The binder covers a patch on its target, a UPF0033 domain-containing protein from Pseudomonadota, where a strand lies beside a helix and charged side chains border hydrophobic ones. All structures and binding effects described here are computed predictions, not measurements.

Target sequence: MGATQSITADVTLDMTGSVCPGPLSAAKKMVEELDNGSIMLLISDCPGTGDDLLAWARHTSNLLLSTDALGDGRKGYLIQKGDLWPANVVLDMRGTRCPGPIIEARRLLDGLQDGEVLKLISNCKGTPSDVESWTRKTSHELLGQVEDANGTYQFFIRK

Starting minibinder, 74 residues: SRAENLLARLARTYFRQLGFDASGLSPEEIIRLIRREAAKEPSKVFELDERRGQVTTNASFFRMLRRIGAEYLQ

Predicted structure:
Amino acid sequence: MGATQSITADVTLDMTGSVCPGPLSAAKKMVEELDNGSIMLLISDCPGTGDDLLAWARHTSNLLLSTDALGDGRKGYLIQKGDLWPANVVLDMRGTRCPGPIIEARRLLDGLQDGEVLKLISNCKGTPSDVESWTRKTSHELLGQVEDANGTYQFFIRK
Amino acid sequence: SRAENLLARLARTYFRQLGFDASGLSPEEIIRLIRREAAKEPSKVFELDERRGQVTTNASFFRMLRRIGAEYLQ
Repeated sequence: MGATQSITADVTLDMTGSVCPGPLSAAKKMVEELDNGSIMLLISDCPGTGDDLLAWARHTSNLLLSTDALGDGRKGYLIQKGDLWPANVVLDMRGTRCPGPIIEARRLLDGLQDGEVLKLISNCKGTPSDVESWTRKTSHELLGQVEDANGTYQFFIRK
Repeated sequence: SRAENLLARLARTYFRQLGFDASGLSPEEIIRLIRREAAKEPSKVFELDERRGQVTTNASFFRMLRRIGAEYLQ
């Protein structure tokens, strides 16, 4: 909260002259190659770029940090690479037998505010079915899930 | 901080779900109690990422919260 430091981009992507959705498409490709935490400056003179980026950031871990007018219809967008989906809470339940992971996930999610996201990590095989049943019965949204080669699941659940 | 406030909120909700009364504790008091008790655990049970406002927990963390409730929040 003290002094706000200037944010310096790690990479700049100048898409001036490209029509929408070209700037977003290029930004997505570049972000895939960046390390988590890296900051990209996207320059675009297509008016729809800001809306495209906000929609994209809402559904990924990436953040739109700022938007600055640069003149001649151009804007600069600072974007920070994050995880696939942002999570407010990570609950690591590996090693716990079913139905432990879903029980604790339900309890924990009650403490979240609307829109906050739980990342549930589990390696018991009943968890996908438990999550599907839970999210179908409630207003909670399953944003996505992944499974690694070791049978560890990750679920991203929005309250 | 955002992550600490989130942790306190989660703990208060969890205590309430288990029938323990933490309403007399401020968020700061809850965090101090959690940090003190977590230091007694043989392994890390939670982590705060202040940049993201993120809290990481595991099964051992919730076993600790149950113990705290039984010992301090009857």

The binder's second strand pairs with the target's strand from Asn88 to Asp92, while its first and third helices meet the target's helix from Glu104 to Gly111. Each candidate carries mutations in the binder and is compared with the baseline, the best design so far.

Does R9N+Q54Y+N58W+A59I reduce the binder's affinity for the target?

Result: Yes, predicted affinity falls sharply. The candidate cannot be placed reliably, so its contacts are unknown. Binder Arg9 forms a salt bridge with target Glu116 in the baseline, which neutral asparagine cannot do. Added bulk at the other positions may also interfere.

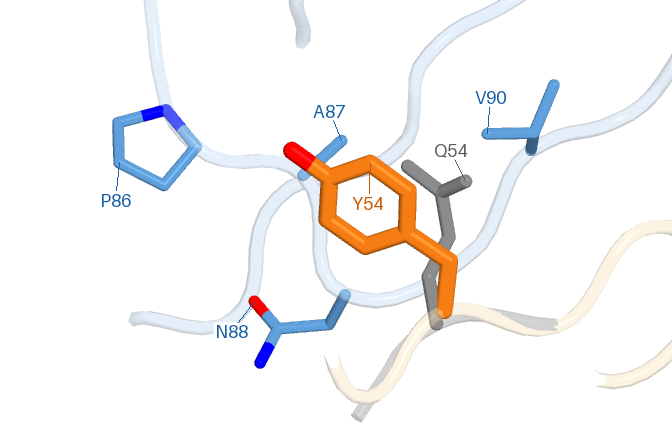
Q54Y appears with the old side chain gray, the new one orange, and target residues including Ala87 and Val90 blue. Each close-up shows one of several predicted models, with close polar atoms joined by dashes; the text follows the consensus of the predictions, so the two can differ.

Could N58E boost binding to the target?

Result: No, predicted binding stays about level. Binder Asn58 rests against target Asp92, whereas glutamate only grazes it and its neighbors. Binder Phe62 gains contact with target Glu104, with no evident net benefit.

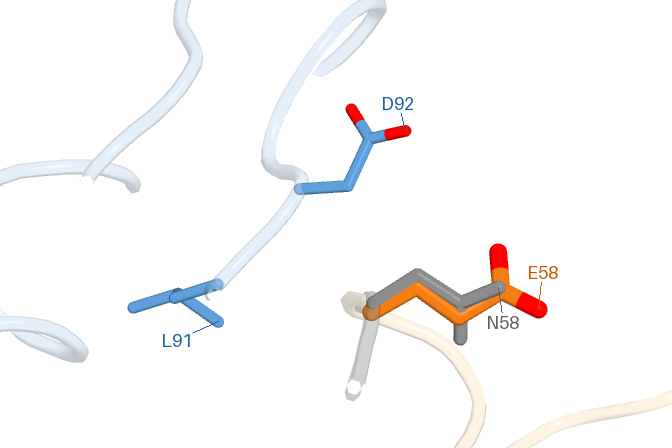
N58E is shown beside target Leu91 and Asp92.

In the computational model, does T57D tighten or loosen the complex?

Result: Neither; the modelled complex is about as tight. Aspartate loses threonine's extra hydrogen bond to the backbone of target Val90, but strand pairing survives, which may explain the tolerance. Binder Phe62 again reaches target Glu104.

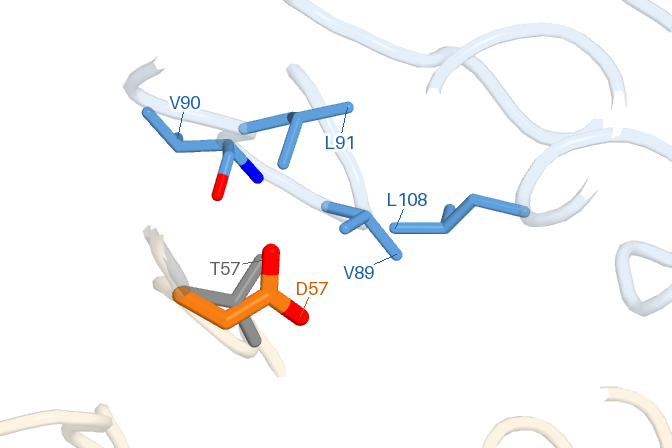
T57D is shown with target Val90, Leu91 and Leu108.

Does L6I+R52S+T57S+N58D reduce affinity?

Result: Yes, it reduces predicted affinity. Binder Leu6 sits against target Asn88 and Val89, which the differently branched isoleucine only brushes. Binder Ser57 drops the extra bond to target Val90, and binder Asp58 puts a negative charge against target Asp92. Any of these could contribute.

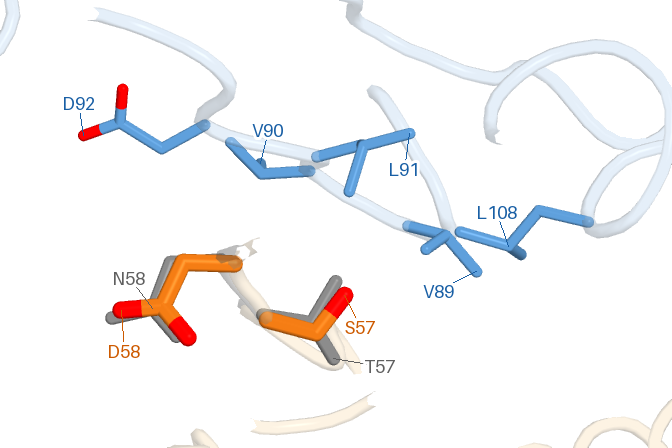
T57S+N58D is shown along target Val89 to Asp92.

Could R9Y+L10K+T57E+F62R boost binding?

Result: No, binding is predicted to drop greatly, and no dependable arrangement emerges. In the baseline, binder Leu10 and Phe62 together cover target Val89, Leu91 and Leu108. Burying charges on that hydrophobic surface is probably costly, as is giving up the salt bridge of binder Arg9.

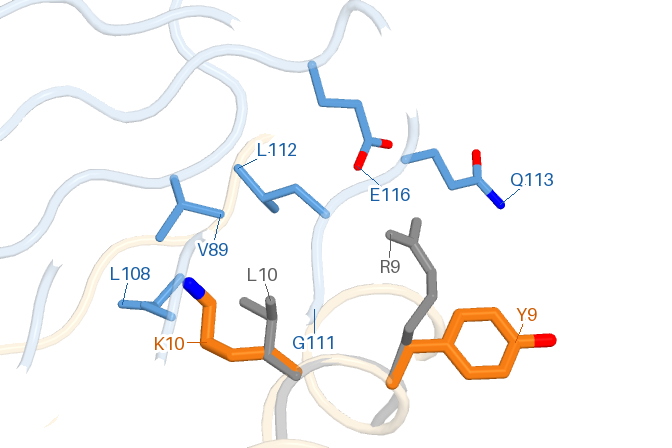
L10K+R9Y is laid onto the earlier design's pose, near target Val89, Leu108 and Glu116.

In the model, does L6F+L10M+Q17I+T57P tighten or loosen the complex?

Result: It loosens the modelled complex greatly, leaving the binder's position uncertain. Proline lacks the backbone hydrogen used in strand pairing, and isoleucine cannot reproduce the hydrogen bonds from binder Gln17 to target Arg107 and Asp110. Both are plausible causes.

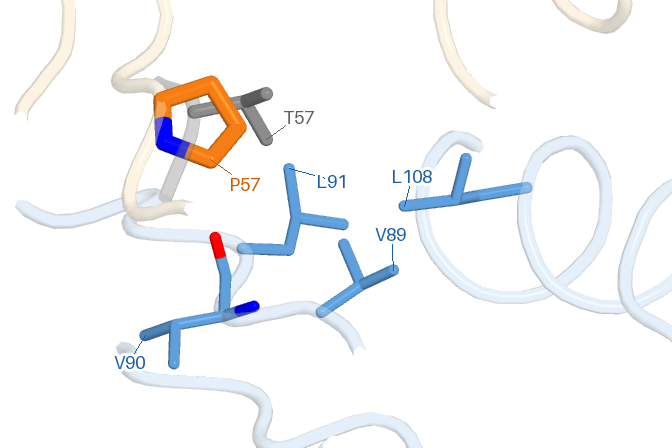
T57P is shown near target Val89, Val90 and Leu91.

Does L10F+Y14K+Q17A+T56F reduce affinity?

Result: Yes, predicted affinity is far lower. Position 10 loses contact with target Leu108, and alanine forfeits the hydrogen bonds of binder Gln17. Binder Lys14 replaces a hydrogen bond to target Glu104 with a salt bridge, but lies near the target's positive Arg107. Binder Phe56 adds contact with target Asp92, apparently too little to compensate.

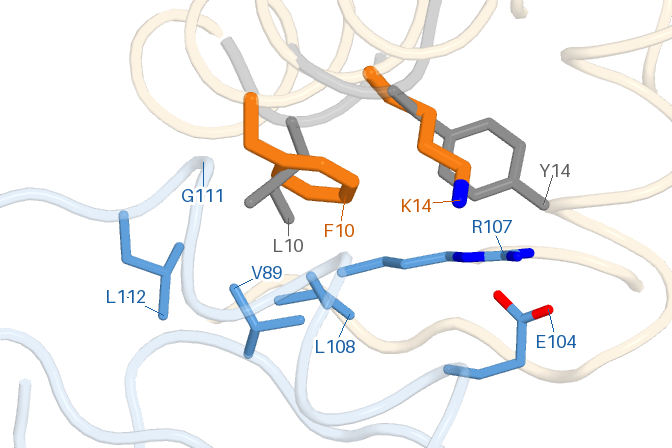
L10F+Y14K is shown with target Glu104, Arg107 and Leu108.

Could L18K+R52H+G53A+V55I boost binding?

Result: No, binding is expected to weaken. Binder Ile55 preserves strand pairing, but binder Lys18 brings positive charge near target Arg107. Binder Arg66 also loses its salt bridge to target Glu104, while escaping the like charge of Arg107. Poorer charge matching may be responsible.

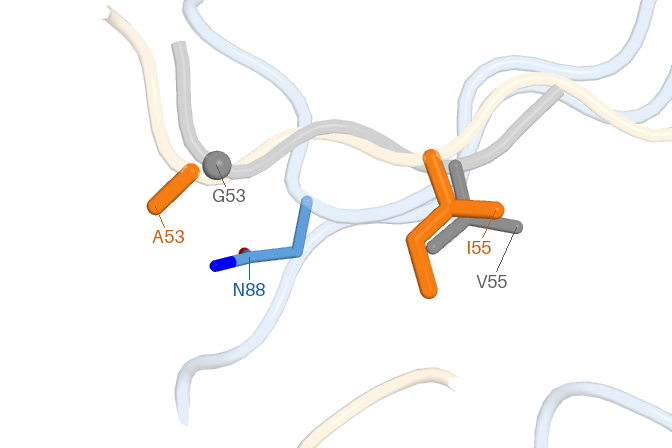
V55I+G53A is shown beside target Asn88.

In the model, does L6Q+L10F+Q54F+T57V tighten or loosen the complex?

Result: It loosens the modelled complex severely, with no trustworthy placement. Binder Leu6 and Leu10 both touch target Val89 in the baseline. Making one polar and the other bulkier may spoil that fit, though no single mutation can be blamed.

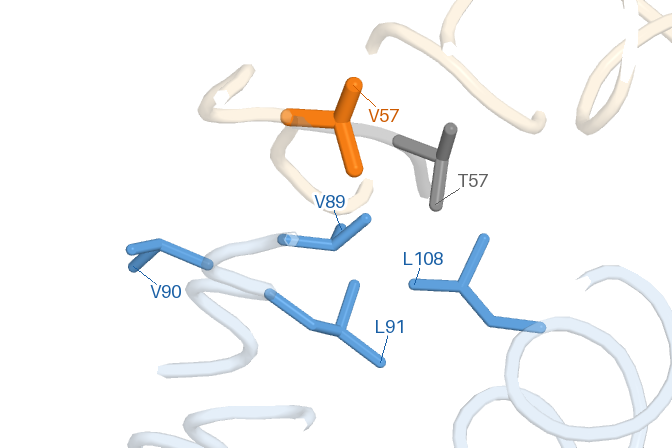
T57V is shown near target Val89, Leu91 and Leu108.

Does L6I+R9Q+N58E+A59L reduce affinity?

Result: Yes, computed affinity drops steeply. Binder Gln9 keeps the hydrogen bond to the backbone of target Gly111 but loses target Gln113 and Glu116. Binder Ile6 only skims the target, and binder Leu10, Thr13 and Gln17 shed contacts too. A looser first helix seems to outweigh the new contact between binder Leu59 and target Glu104.

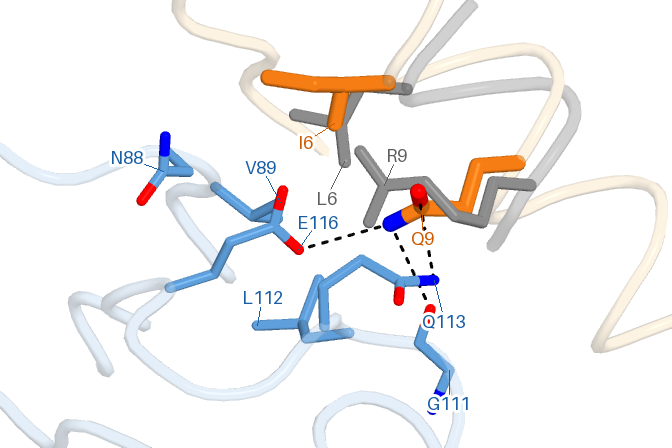
R9Q+L6I is shown with target Val89, Gly111 and Glu116.

Could L6F+R9Q+Q17R+L18K boost binding?

Result: No, predicted binding is much weaker. Without a reliable structure the cause is uncertain, but the candidate removes the salt bridge to target Glu116 and adds positive charges where the baseline faces target Arg107.

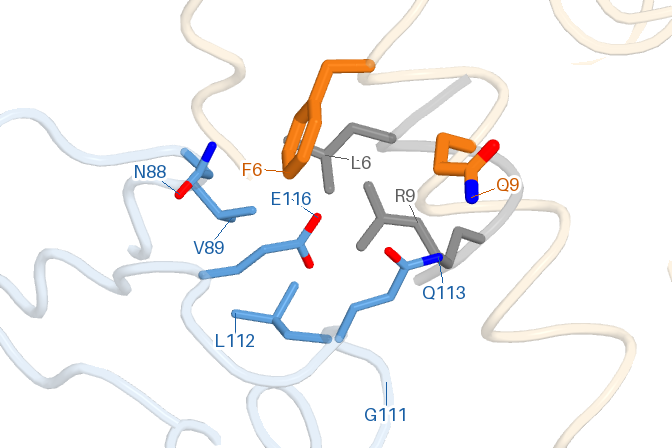
L6F+R9Q is shown with target Asn88, Val89 and Glu116.

In the model, does R52W tighten or loosen the complex?

Result: Neither; modelled binding is essentially unchanged. Neither arginine nor tryptophan makes lasting contact with the target from this binder loop, so the large ring probably has little to offer. Binder Phe62 picks up contact with target Glu104.

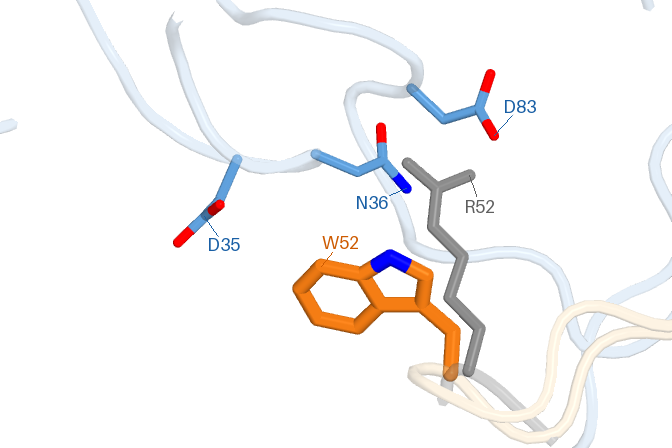
R52W is shown with target Asp35, Asn36 and Asp83.

Does R9K reduce affinity?

Result: Yes, it lowers predicted affinity. Lysine retains the salt bridge to target Glu116 but neither bonds to the backbone of target Gly111 nor lies against target Gln113. Binder Thr13 also loses target Asp110. Charge alone seems insufficient here: arginine's broad, flat tip can serve several partners at once.

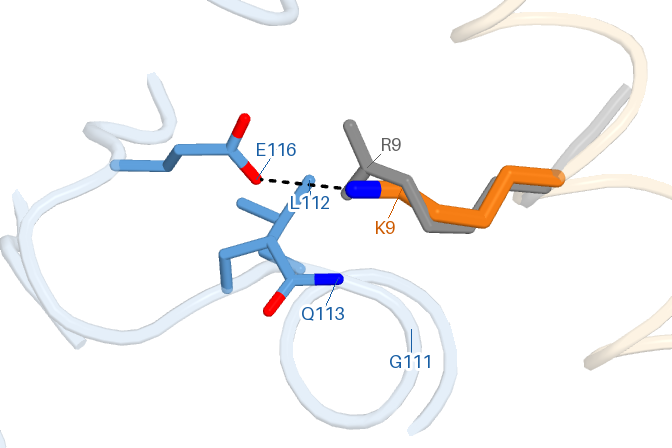
R9K is shown with target Gly111, Gln113 and Glu116.

Could T56S boost binding?

Result: No, binding is expected to stay about level. Without threonine's methyl group, the side chain goes from resting on target Val90 to grazing it, suggesting that this contact contributes little.

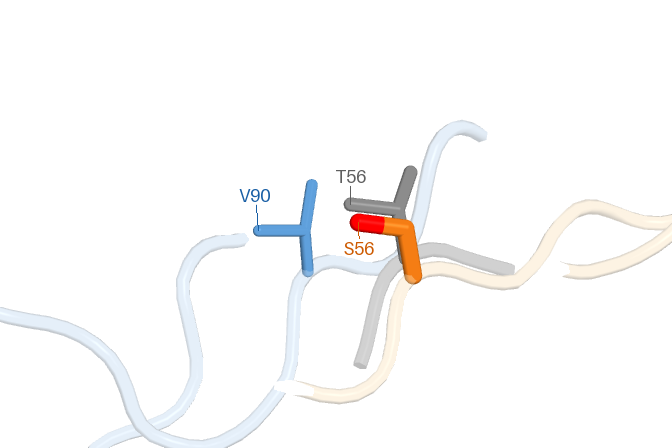
T56S is shown beside target Val90.

In the model, does R9K+T13I+R52Q+N58D tighten or loosen the complex?

Result: It loosens the modelled complex greatly, and the contacts cannot be read. R9K is already unfavorable alone. The further loss might come from binder Ile13 crowding target Asp110 and Gly111, or from binder Asp58 repelling target Asp92.

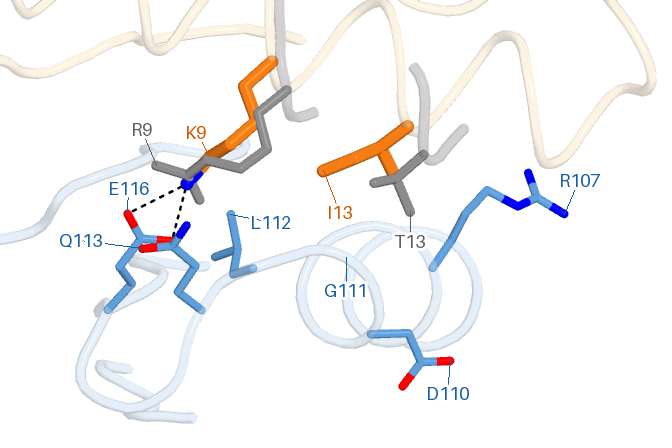
R9K+T13I is shown with target Asp110, Gly111 and Glu116.

Does T57V reduce affinity?

Result: No, it raises predicted affinity, and this candidate replaces the starting design as the baseline. Valine resembles threonine in shape, with a methyl in place of the hydroxyl. It gives up the extra hydrogen bond to target Val90, keeps the strand pairing and now nestles against target Leu91.

That hydrophobic contact probably explains the gain. Binder Phe62 also reaches target Glu104, but does so in level candidates too. The earlier candidate containing T57V shows how companions can mask a useful mutation.

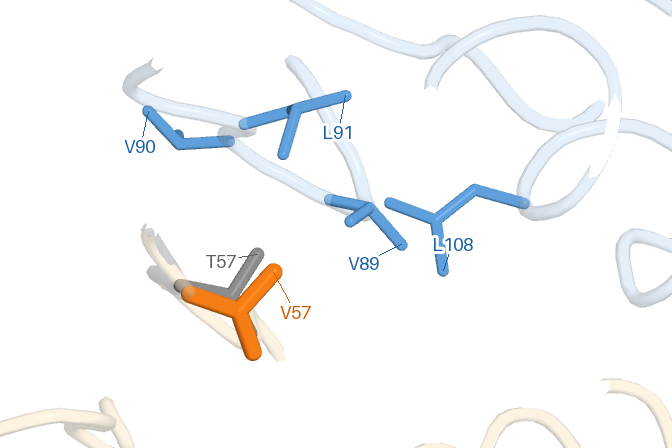
T57V is shown with target Val90, Leu91 and Leu108.

Could S26T+R52T+T56S+F62L boost binding?

Result: Yes, it is predicted to boost binding, and all four mutations join T57V in the baseline. Binder Leu62 touches target Glu104 but loses phenylalanine's contacts with target Leu91 and Leu108. Binder Ser56 only brushes target Val90, and the binder's loop residues Thr26 and Thr52 hold no steady contact.

Binder Leu10 also loses target Gly111, and binder Gln17 its bond to the backbone of target Arg107. These contacts do not explain the improvement, and no one mutation can take the credit.

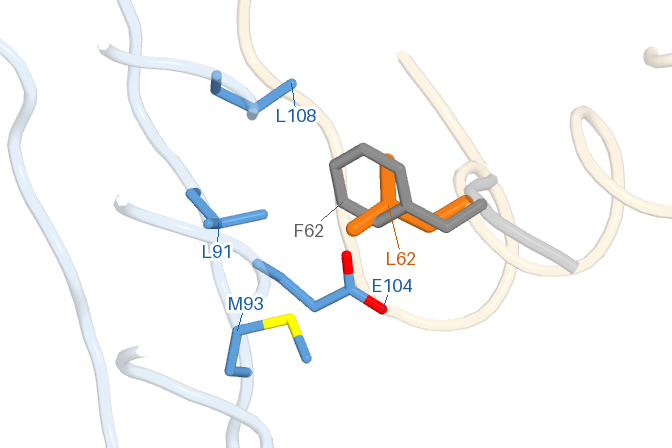
F62L is shown with target Leu91, Met93, Glu104 and Leu108.

In the model, does Q17R+G53I+Q54Y+V55P tighten or loosen the complex?

Result: It loosens the modelled complex greatly. Binder Pro55, lacking an amide hydrogen, loses the backbone bond to target Asn88, and binder Tyr54 touches target Ala87 without glutamine's hydrogen bond. Frayed strand pairing probably outweighs the gains, which include a salt bridge from binder Arg17 to target Asp110.

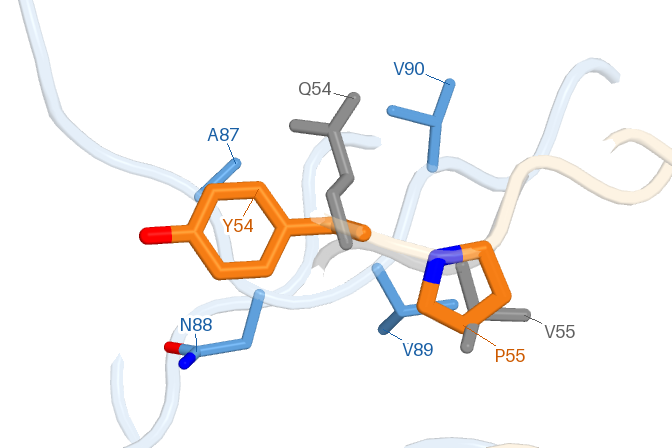
Q54Y+V55P is shown along target Ala87 to Val90.

Does S56T reduce affinity?

Result: No, predicted affinity stays about as it is, and the baseline keeps serine. Restoring the methyl restores fuller contact with target Val90, which again seems to matter little.

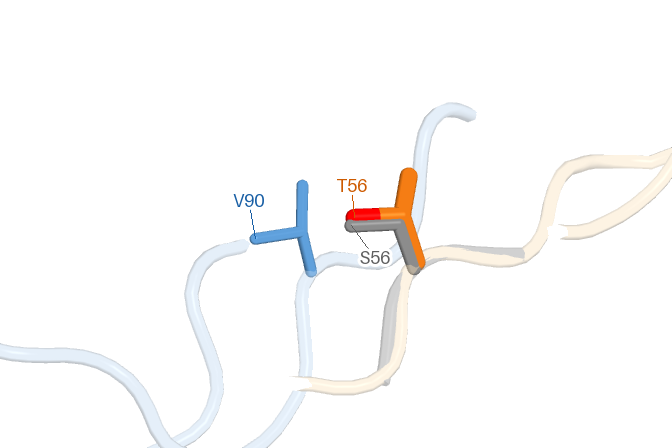
S56T is shown beside target Val90.

The best design overall carries S26T+R52T+T56S+T57V+F62L. It has a confidently modelled interface and is predicted to bind far better than the starting design.

Final sequence: SRAENLLARLARTYFRQLGFDASGLTPEEIIRLIRREAAKEPSKVFELDERTGQVSVNASFLRMLRRIGAEYLQ

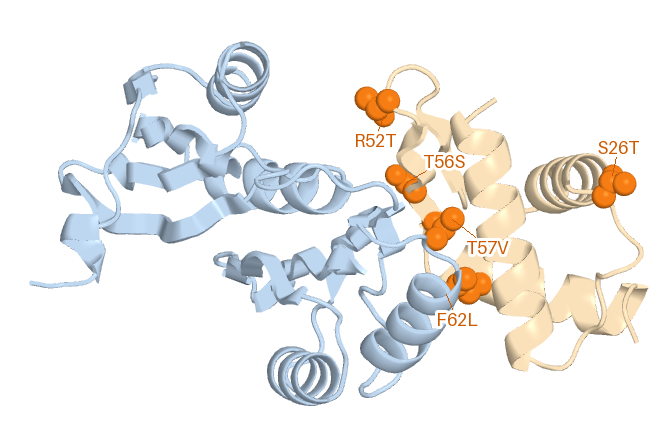
The final complex has the target pale blue and the binder pale orange, with side chains that differ from the start as orange spheres.

The predictions favor a binder that pairs its backbone at positions 55 and 57 with target Asn88, Val90 and Asp92, while binder Gln54 bonds to target Ala87. Position 57 does best with compact, hydrophobic valine against target Leu91, the only gain traced to a single mutation.

On the binder's first helix, they favor arginine over lysine at position 9, where it engages target Gly111, Gln113 and Glu116 together. The best design also keeps its Leu6 and Leu10 over target Val89, its small Thr13 against target Gly111, and its Tyr14 and Gln17 hydrogen-bonded to target Glu104 and Asp110, though these positions change only in combinations. Binder Arg66 supplies a salt bridge to target Glu104. Position 62 accepts leucine, position 56 takes serine or threonine, and position 52 tolerates varied side chains.

The predictions argue against shortening binder Arg9. On the less direct evidence of combined mutations, they also disfavor proline in the pairing strand, charges at positions 10 and 62 over the hydrophobic patch, and added positive charge near target Arg107.